# Substitutions in an antibody against a pyrroline-5-carboxylate reductase family protein

Target, a pyrroline-5-carboxylate reductase family protein from Mycobacteriales: MTRIAIIGGGKIGEALISGLLQAGHAIRDLVVAEQYQPRAEELIAEYSIRVSTIADAAEGADVIVVAVKPNDVESALTELAKVDLDGDLEQLIVS

Starting antibody Fv, numbered sequentially along each chain: VH: EVQLVESGGGLVQPGGSLKLSCAASGFSLRNLYVHWVRQASGKGLEWVGRIKNKAKNYATAYAASMRGRLTISRDDSKNTAFLQMNSLKSDDTAMYYCVISSDFIPFQWGQGTLVTVSS VL: DIVMTQSPLSLSVTPGEPASISCRSSQSVSEFLGLPLLEWYLQKPGQSPQPLIYLASIRASGVPDRFSGSGSGTDFTLKIIRVEAEDAGTYYCMQSNERSVTFGQGTRLEIK

This is the structural model for those sequences.
């Protein structure tokens, strides 16, 4: 199965997690990067999803989805540039 | 504040040319695609074309109805995209929207700029 | 090009009642990670279109829970559980693929 890193655990990131699970992706193949600890705990409690830093989430991912607001895209891409990415970087920016 | 603002619309005679601009503020266009979509008064939305980002060699695509008369370009250092329109006809009269997308999904629209082609 | 066909083209709804808008494509809509590249927009009078739904079912930021999208392949639906006055306007479905973007004709929603 395709391993997917979701950058951003806000409302849109969560909707993407839910949509991907409904589309048949296994939760074990998903990881979300969310730095705000209370939000990370909510996501873990709801979905049992792995939560990590941007760099750790991107490492080893087959697909990396940027699910942040437009004004946070460049910051997210800057953090992603610090990682030697093997996989496809795909941007899903919704605001 | 994140904004996408079109400009350069106005009144032009048939056969004329016009260059529209789409300026982004509060975020960078450089990793995004830029589309142009138009809407004649009281009508539906019509995609005009798009330009990809630098990673995709700024590749362009145009609606078949518009081929040969339009050029979409961008200047990432100015955070701005452009639509050059030539040989304008009265049925090109419309509101022109700039729309940004990720690799796959258009997600944010500008306010539009009105182009009127009339004698 | 893929043709997107909406029905109905016009809909008049009493506040608090449900509304449903259909969008059918002439061929299967492209997918991103198994999700259809199908969007819904609302254009209120005098405004630019605003996103409602991405990937057939994902609500855009700030969109109330009364809006939902569903569907796959060639058949897609936008539903509003309880219509409010602010929902008036024209709704468009839209598909994206590598060659082009195409819109449905629009569905005008009026509030009685």
């Amino acid at each position: 199965m395709t391993r997917i890193a979701i950058i951003g655990g806000g409302k849109i990131g969560e909707a993407l997690i839910s949509g991907l699970l409904q589309a048949g992706h296994a939760i074990r193949d998903l990881v979300v990067a969310e730095q705000y600890q209370p939000r990370a705990e909510e996501l873990i409690a709801e979905y049992s999803i792995r939560v990590s830093t941007i760099a750790d989430a991107a490492e080893g991912a087959d697909v990396i989805v940027v699910a942040v607001k437009p004004n946070d895209v460049e910051s997210a891409l800057t953090e992603l540039a610090k990682v030697d990415l093997d996989g496809d970087l795909e941007q899903l920016i919704v605001s | 504040e994140v904004q996408l603002v079109e400009s350069g619309g106005g009144l032009v005679q048939p056969g004329g040319s016009l260059k529209l601009s789409c300026a982004a503020s509060g975020f960078s266009l450089r990793n995004l695609y830029v589309h142009w979509v138009r809407q004649a008064s009281g009508k539906g939305l019509e995609w005009v074309g798009r330009i990809k980002n630098k990673a995709k060699n700024y590749a362009t695509a145009y609606a078949a109805s518009m081929r040969g008369r339009l050029t979409i370009s961008r200047d990432d250092s100015k955070n701005t995209a452009f639509l050059q329109m030539n040989s304008l006809k009265s049925d090109d009269t419309a509101m022109y929207y700039c729309v940004i997308s990720s690799d796959f999904i258009p997600f944010q629209w500008g306010q539009g700029t009105l182009v009127t082609v009339s004698s | 090009d893929i043709v997107m066909t909406q029905s109905p083209l016009s809909l008049s709804v009493t506040p608090g009642e449900p509304a449903s808008i259909s969008c059918r494509s002439s061929q299967s809509v492209s997918e991103f990670l198994g999700l259809p590249l199908l969007e819904w927009y609302l254009q209120k009078p005098g405004q630019s279109p605003q996103p409602l739904i991405y990937l057939a079912s994902i609500r855009a930021s700030g969109v109330p829970d009364r809006f939902s999208g569903s569907g796959s392949g060639t058949d897609f639906t936008l539903k509003i559980i309880r219509v409010e006055a602010e929902d008036a306007g024209t709704y468009y479905c839209m598909q994206s693929n590598e060659r082009s973007v195409t819109f449905g004709q629009g569905t005008r929603l009026e509030i009685k």

All structures and binding outcomes here are computational predictions, and none has been measured.

## Candidate 1

Q: What does VL R59→V, in CDR-L2, do to the starting design?

A: It is computed to be unfavorable. R59 only grazes target I12, yet with valine the antibody cannot be placed reliably. So faint a contact does not explain the loss. The starting design stays.

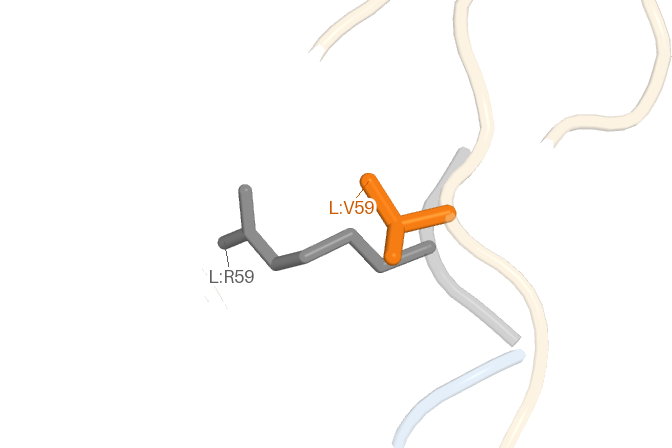
VL R59→V, with no target residue near enough to draw; close-ups show old side chains in gray, new ones in orange and target residues in blue. In every panel, a dashed line is a polar contact in that particular model; a bond that most other predictions lack is treated as absent in the text.

## Candidate 2

Q: How does the framework substitution VL Y54→S fare?

A: This candidate is expected to be a stronger binder and becomes the best design so far. Tyrosine rests against target V94, whereas serine makes no lasting contact. VH V2 leaves target P70, but VH S102 gains packing with target L92 and I93. Removing the bulky ring may let CDR-H3 settle closer.

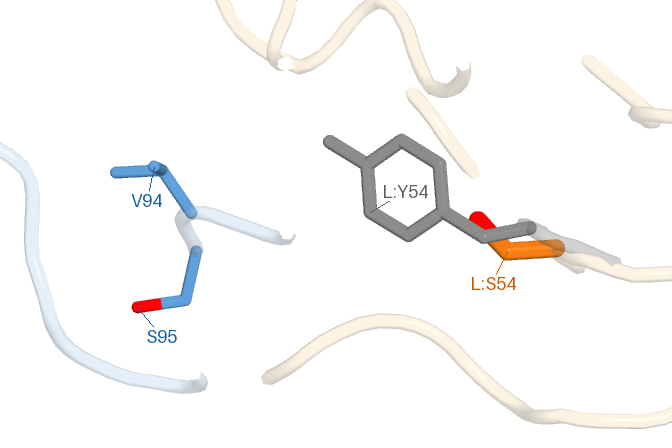
VL Y54→S beside target V94 and S95.

## Candidate 3

Q: What comes of VH N31→F + F104→L, in CDR-H1 and CDR-H3?

A: The pair is computed to be favorable and is carried forward. At VH 31, a hydrogen bond to target E74 gives way to a ring lying against E74 and the already contacted L77. VH L104 keeps phenylalanine's contact with target Q91 and adds E90, while VH S102 loses target L92. Broader nonpolar coverage may help, but neither substitution can be credited alone.

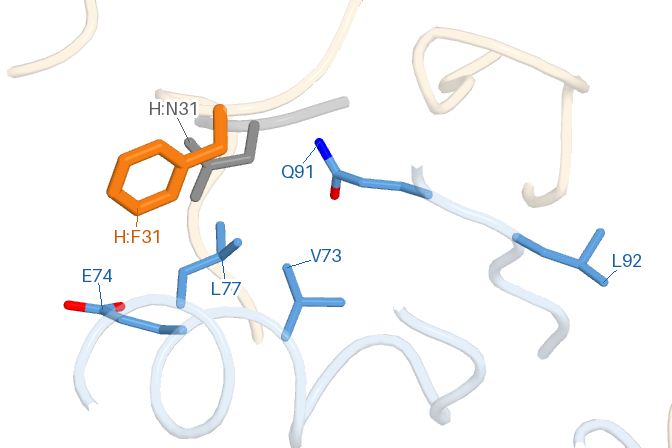
VH N31→F with target V73, E74, L77, Q91 and L92.

## Candidate 4

Q: What is the effect of VL L33→G in CDR-L1?

A: A far weaker binder is expected, and it is set aside. Leucine nestles among target I4, L20 and V63, and hydrogen-bonds to H25 through the backbone. With glycine, no dependable binding arrangement emerges, probably because nothing fills this hydrophobic patch.

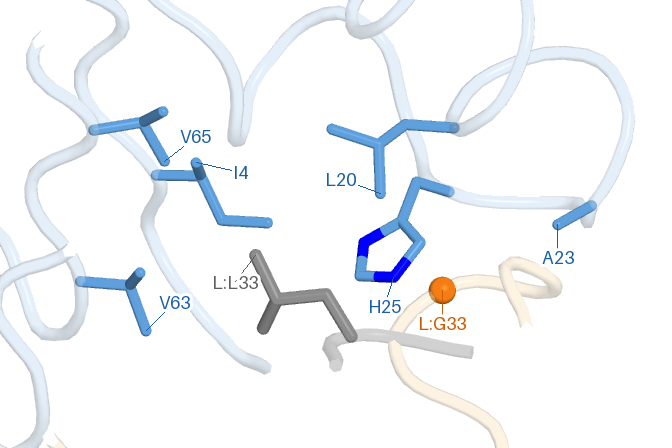
VL L33→G among target I4, L20, H25 and V63.

## Candidate 5

Q: How does VH S102→D, in CDR-H3, compare with the best design so far?

A: It is computed to be strongly unfavorable and is dropped. Serine hydrogen-bonds to the backbone of target Q91 and sits against Q91 and I93. Aspartate leaves the complex too uncertain to assign contacts. Its extra size and charge may fit poorly so close to the target's main chain.

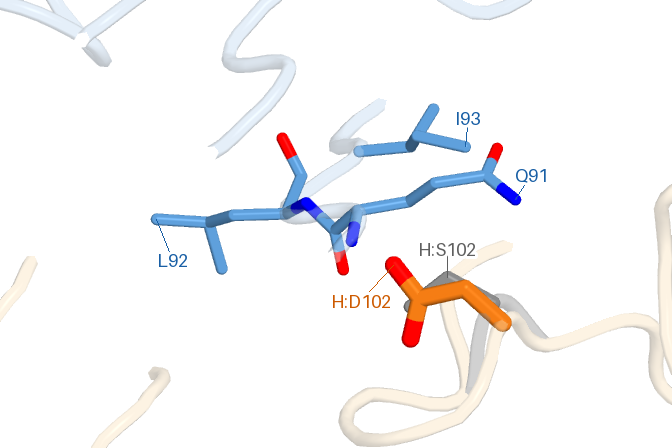
VH S102→D overlaid on the earlier design's pose, with target Q91, L92 and I93.

## Candidate 6

Q: What happens with VH F107→D + VL L55→F, in CDR-H3 and CDR-L2?

A: The candidate is expected to be a much weaker binder, so neither substitution is kept. VH F107 lies against target P70 and I93, with a backbone hydrogen bond to S95, and VL L55 touches target L92. After the change, the docking is unreliable. A charge on a nonpolar surface, crowding by the new ring, or both could be responsible.

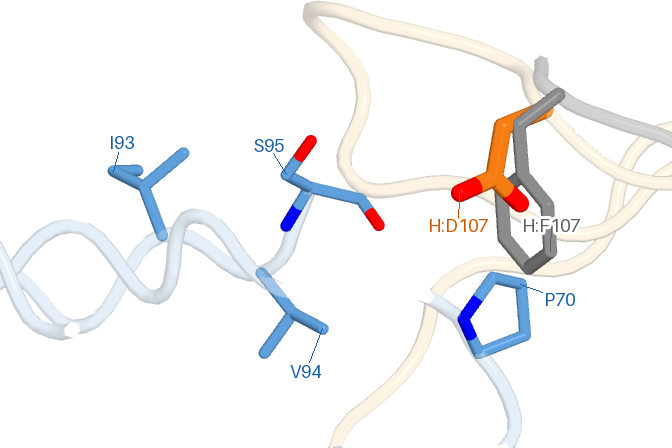
VH F107→D with target P70, I93, V94 and S95.

## Candidate 7

Q: What does VH G26→A do in CDR-H1?

A: It is computed to be about neutral, and glycine stays. Both residues merely brush target N71, so an added methyl group at this edge seems to matter little.

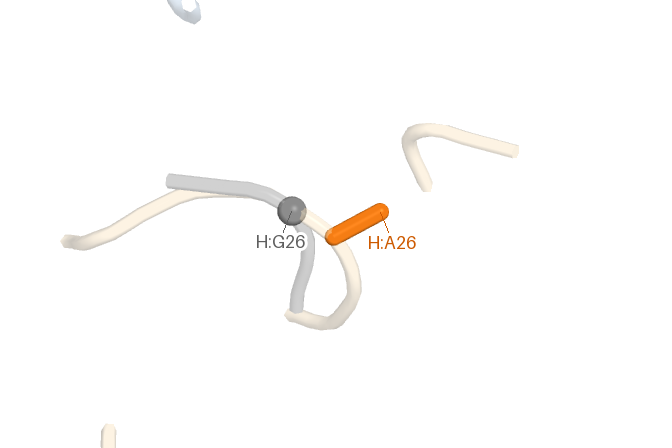
VH G26→A, with no target residue close enough to show.

## Candidate 8

Q: How does VH S102→K fare?

A: Lysine is computed to be unfavorable and is not retained. It still touches target Q91 but loses serine's hydrogen bond and the I93 contact. VH D103 also loses its hydrogen bond to the Q91 backbone, VH L104 leaves Q91, and VH F27 leaves target P70. The long side chain may pry CDR-H3 from the target's strand.

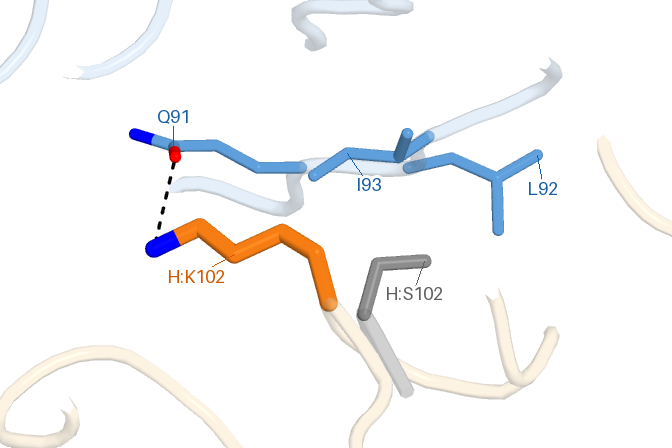
VH S102→K with target Q91, L92 and I93, the old binder overlaid on the new pose.

## Candidate 9

Q: What follows from VH S28→H + S102→N, in CDR-H1 and CDR-H3?

A: The expected result is a weaker binder, and both serines stay. Histidine turns a glancing contact with target E74 into packing and a hydrogen bond. Asparagine preserves the bond to the target Q91 backbone but loses I93, and VH D103 loses its own bond to Q91. A disturbed CDR-H3 may outweigh the new contact, though the two effects cannot be separated.

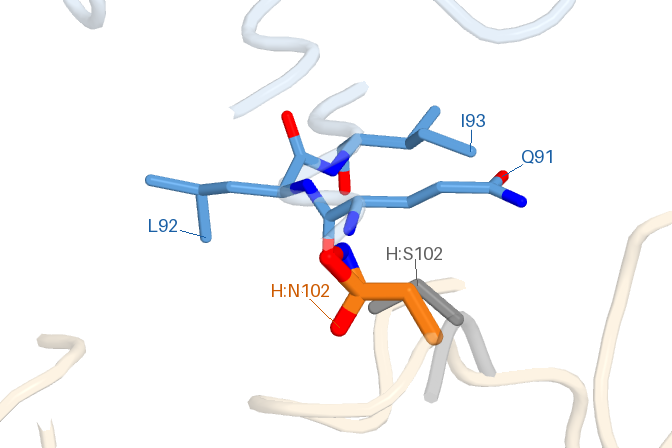
VH S102→N beside target Q91, L92 and I93.

## Candidate 10

Q: What does VL L33→N do?

A: It is computed to be highly unfavorable, so leucine remains. Asparagine is close to leucine in size, yet yields no trustworthy model of the complex. Together with the glycine result, this suggests that target I4, L20 and V63 need a partner that is nonpolar as well as large enough.

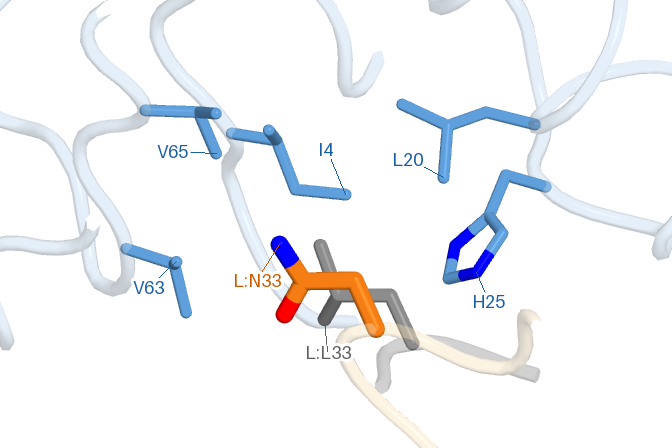
VL L33→N overlaid on the earlier design's pose, with target I4, L20, H25, V63 and V65.

## Candidate 11

Q: What is the outcome of VH S102→I?

A: This candidate is expected to be a weaker binder and is discarded. The antibody shifts, and isoleucine meets target V66 in place of Q91 and I93. VH F31 gains target A81, but the salt bridge from VH R30 to target E74 breaks, VH F27 leaves target P70, and VH L104 leaves target E90. The branched side chain probably does not fit serine's space.

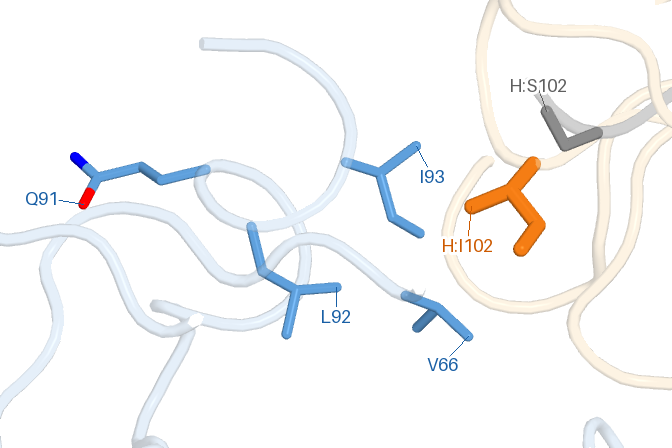
VH S102→I with target V66, Q91, L92 and I93.

## Candidate 12

Q: How does VL S61→Y, in CDR-L2, compare?

A: The computed effect is unfavorable, so serine stays. Serine skims target V94 and S95, and tyrosine only skims I12, K69 and S95. VH S102 gains target L92 but loses its hydrogen bond to Q91, while VH L104 and I105 lose target E90 and L92, respectively. The ring seems to unsettle CDR-H3 without earning firm contacts itself.

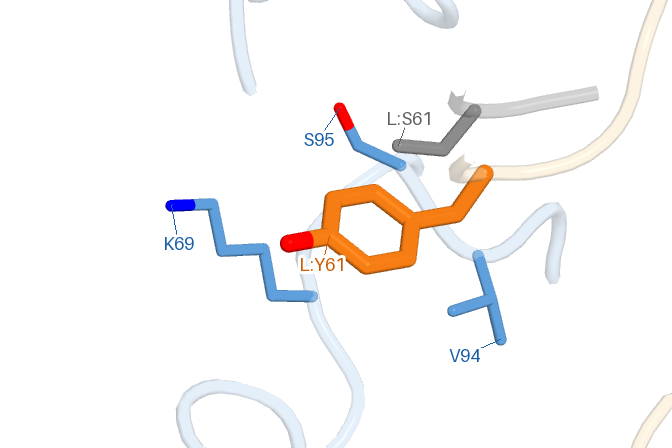
VL S61→Y near target K69, V94 and S95.

## Candidate 13

Q: What comes of VL I58→L in CDR-L2?

A: It is computed to be favorable and becomes the best design so far. Isoleucine touches target A15 and L16, whereas leucine touches only A15. The contacts do not explain the gain, although leucine's different branching might sit more easily against this helix.

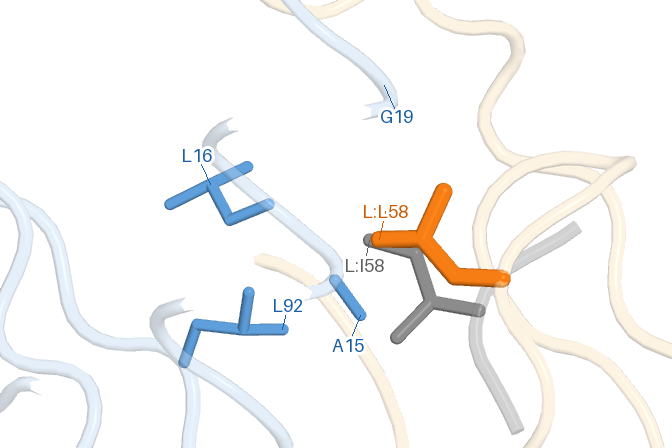
VL I58→L with target A15, L16, G19 and L92.

## Candidate 14

Q: What happens with VH Y33→F + VL S54→Y, which alters CDR-H1 and restores the framework tyrosine?

A: A far weaker binder is expected, and the pair is not adopted. Neither residue at VH 33 holds a contact, and the restored tyrosine only grazes target I12 and A15. The antibody moves, and VH D103 and L104 lose their hold on target Q91. Crowding at VL 54 would agree with candidate 2, but the missing VH hydroxyl may also contribute.

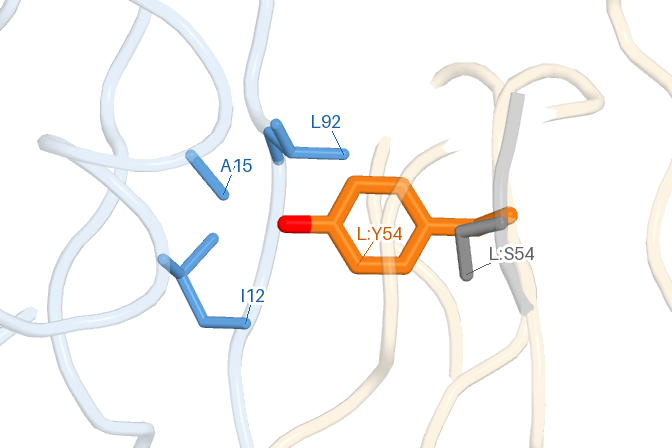
VL S54→Y near target I12, A15 and L92.

## Candidate 15

Q: How does VH P106→G + VL S54→Y, in CDR-H3 and the framework, fare?

A: The combination is computed to be unfavorable and is not kept. Neither position contacts the target consistently, before or after. VH L104 gains target L92 and VH F107 gains packing on target S95, but VH D103 loses its hydrogen bond to the target Q91 backbone. A more flexible loop, the returning ring, or both may be the cause.

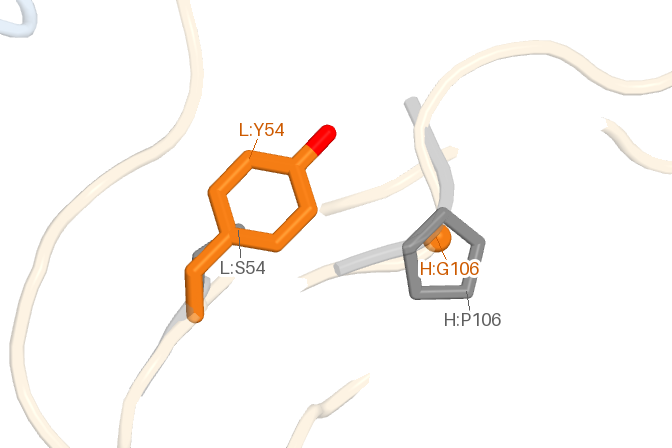
VL S54→Y + VH P106→G, with no target residue within drawing range.

## What the target wants

The best design overall is candidate 13, carrying VH N31→F + VH F104→L + VL Y54→S + VL I58→L. It is expected to be a far stronger binder than the starting design, and its predicted interface is moderately confident.

Final sequence: VH: EVQLVESGGGLVQPGGSLKLSCAASGFSLRFLYVHWVRQASGKGLEWVGRIKNKAKNYATAYAASMRGRLTISRDDSKNTAFLQMNSLKSDDTAMYYCVISSDLIPFQWGQGTLVTVSS VL: DIVMTQSPLSLSVTPGEPASISCRSSQSVSEFLGLPLLEWYLQKPGQSPQPLISLASLRASGVPDRFSGSGSGTDFTLKIIRVEAEDAGTYYCMQSNERSVTFGQGTRLEIK

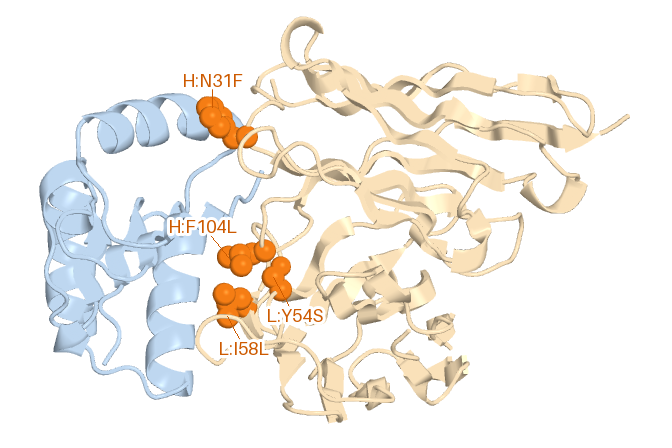
The whole final complex, with the target in pale blue, the binder in pale orange and side chains that differ from the start as orange spheres.

The predictions favor nonpolar side chains on the target's hydrophobic surfaces: VL L33 against I4, L20 and V63, flanked by VL F32 and L35; VL L58 against A15; and VH F107 against P70 and I93. Along the target's E90–L92 strand, they favor a small hydrogen-bonding serine at VH 102, which joins VH D103 in bonding to the Q91 backbone, with nonpolar VH L104 and I105 alongside. At target E74 and L77, the favored design offers a positive charge from VH R30 and a ring from VH F31, though neither is tested alone.

The predictions argue against glycine or polar asparagine at VL 33, larger residues at VH 102, tyrosine at VL 54 or 61, and valine at VL 59. Aspartate at VH 107 is also suspect, although it appears only alongside another substitution.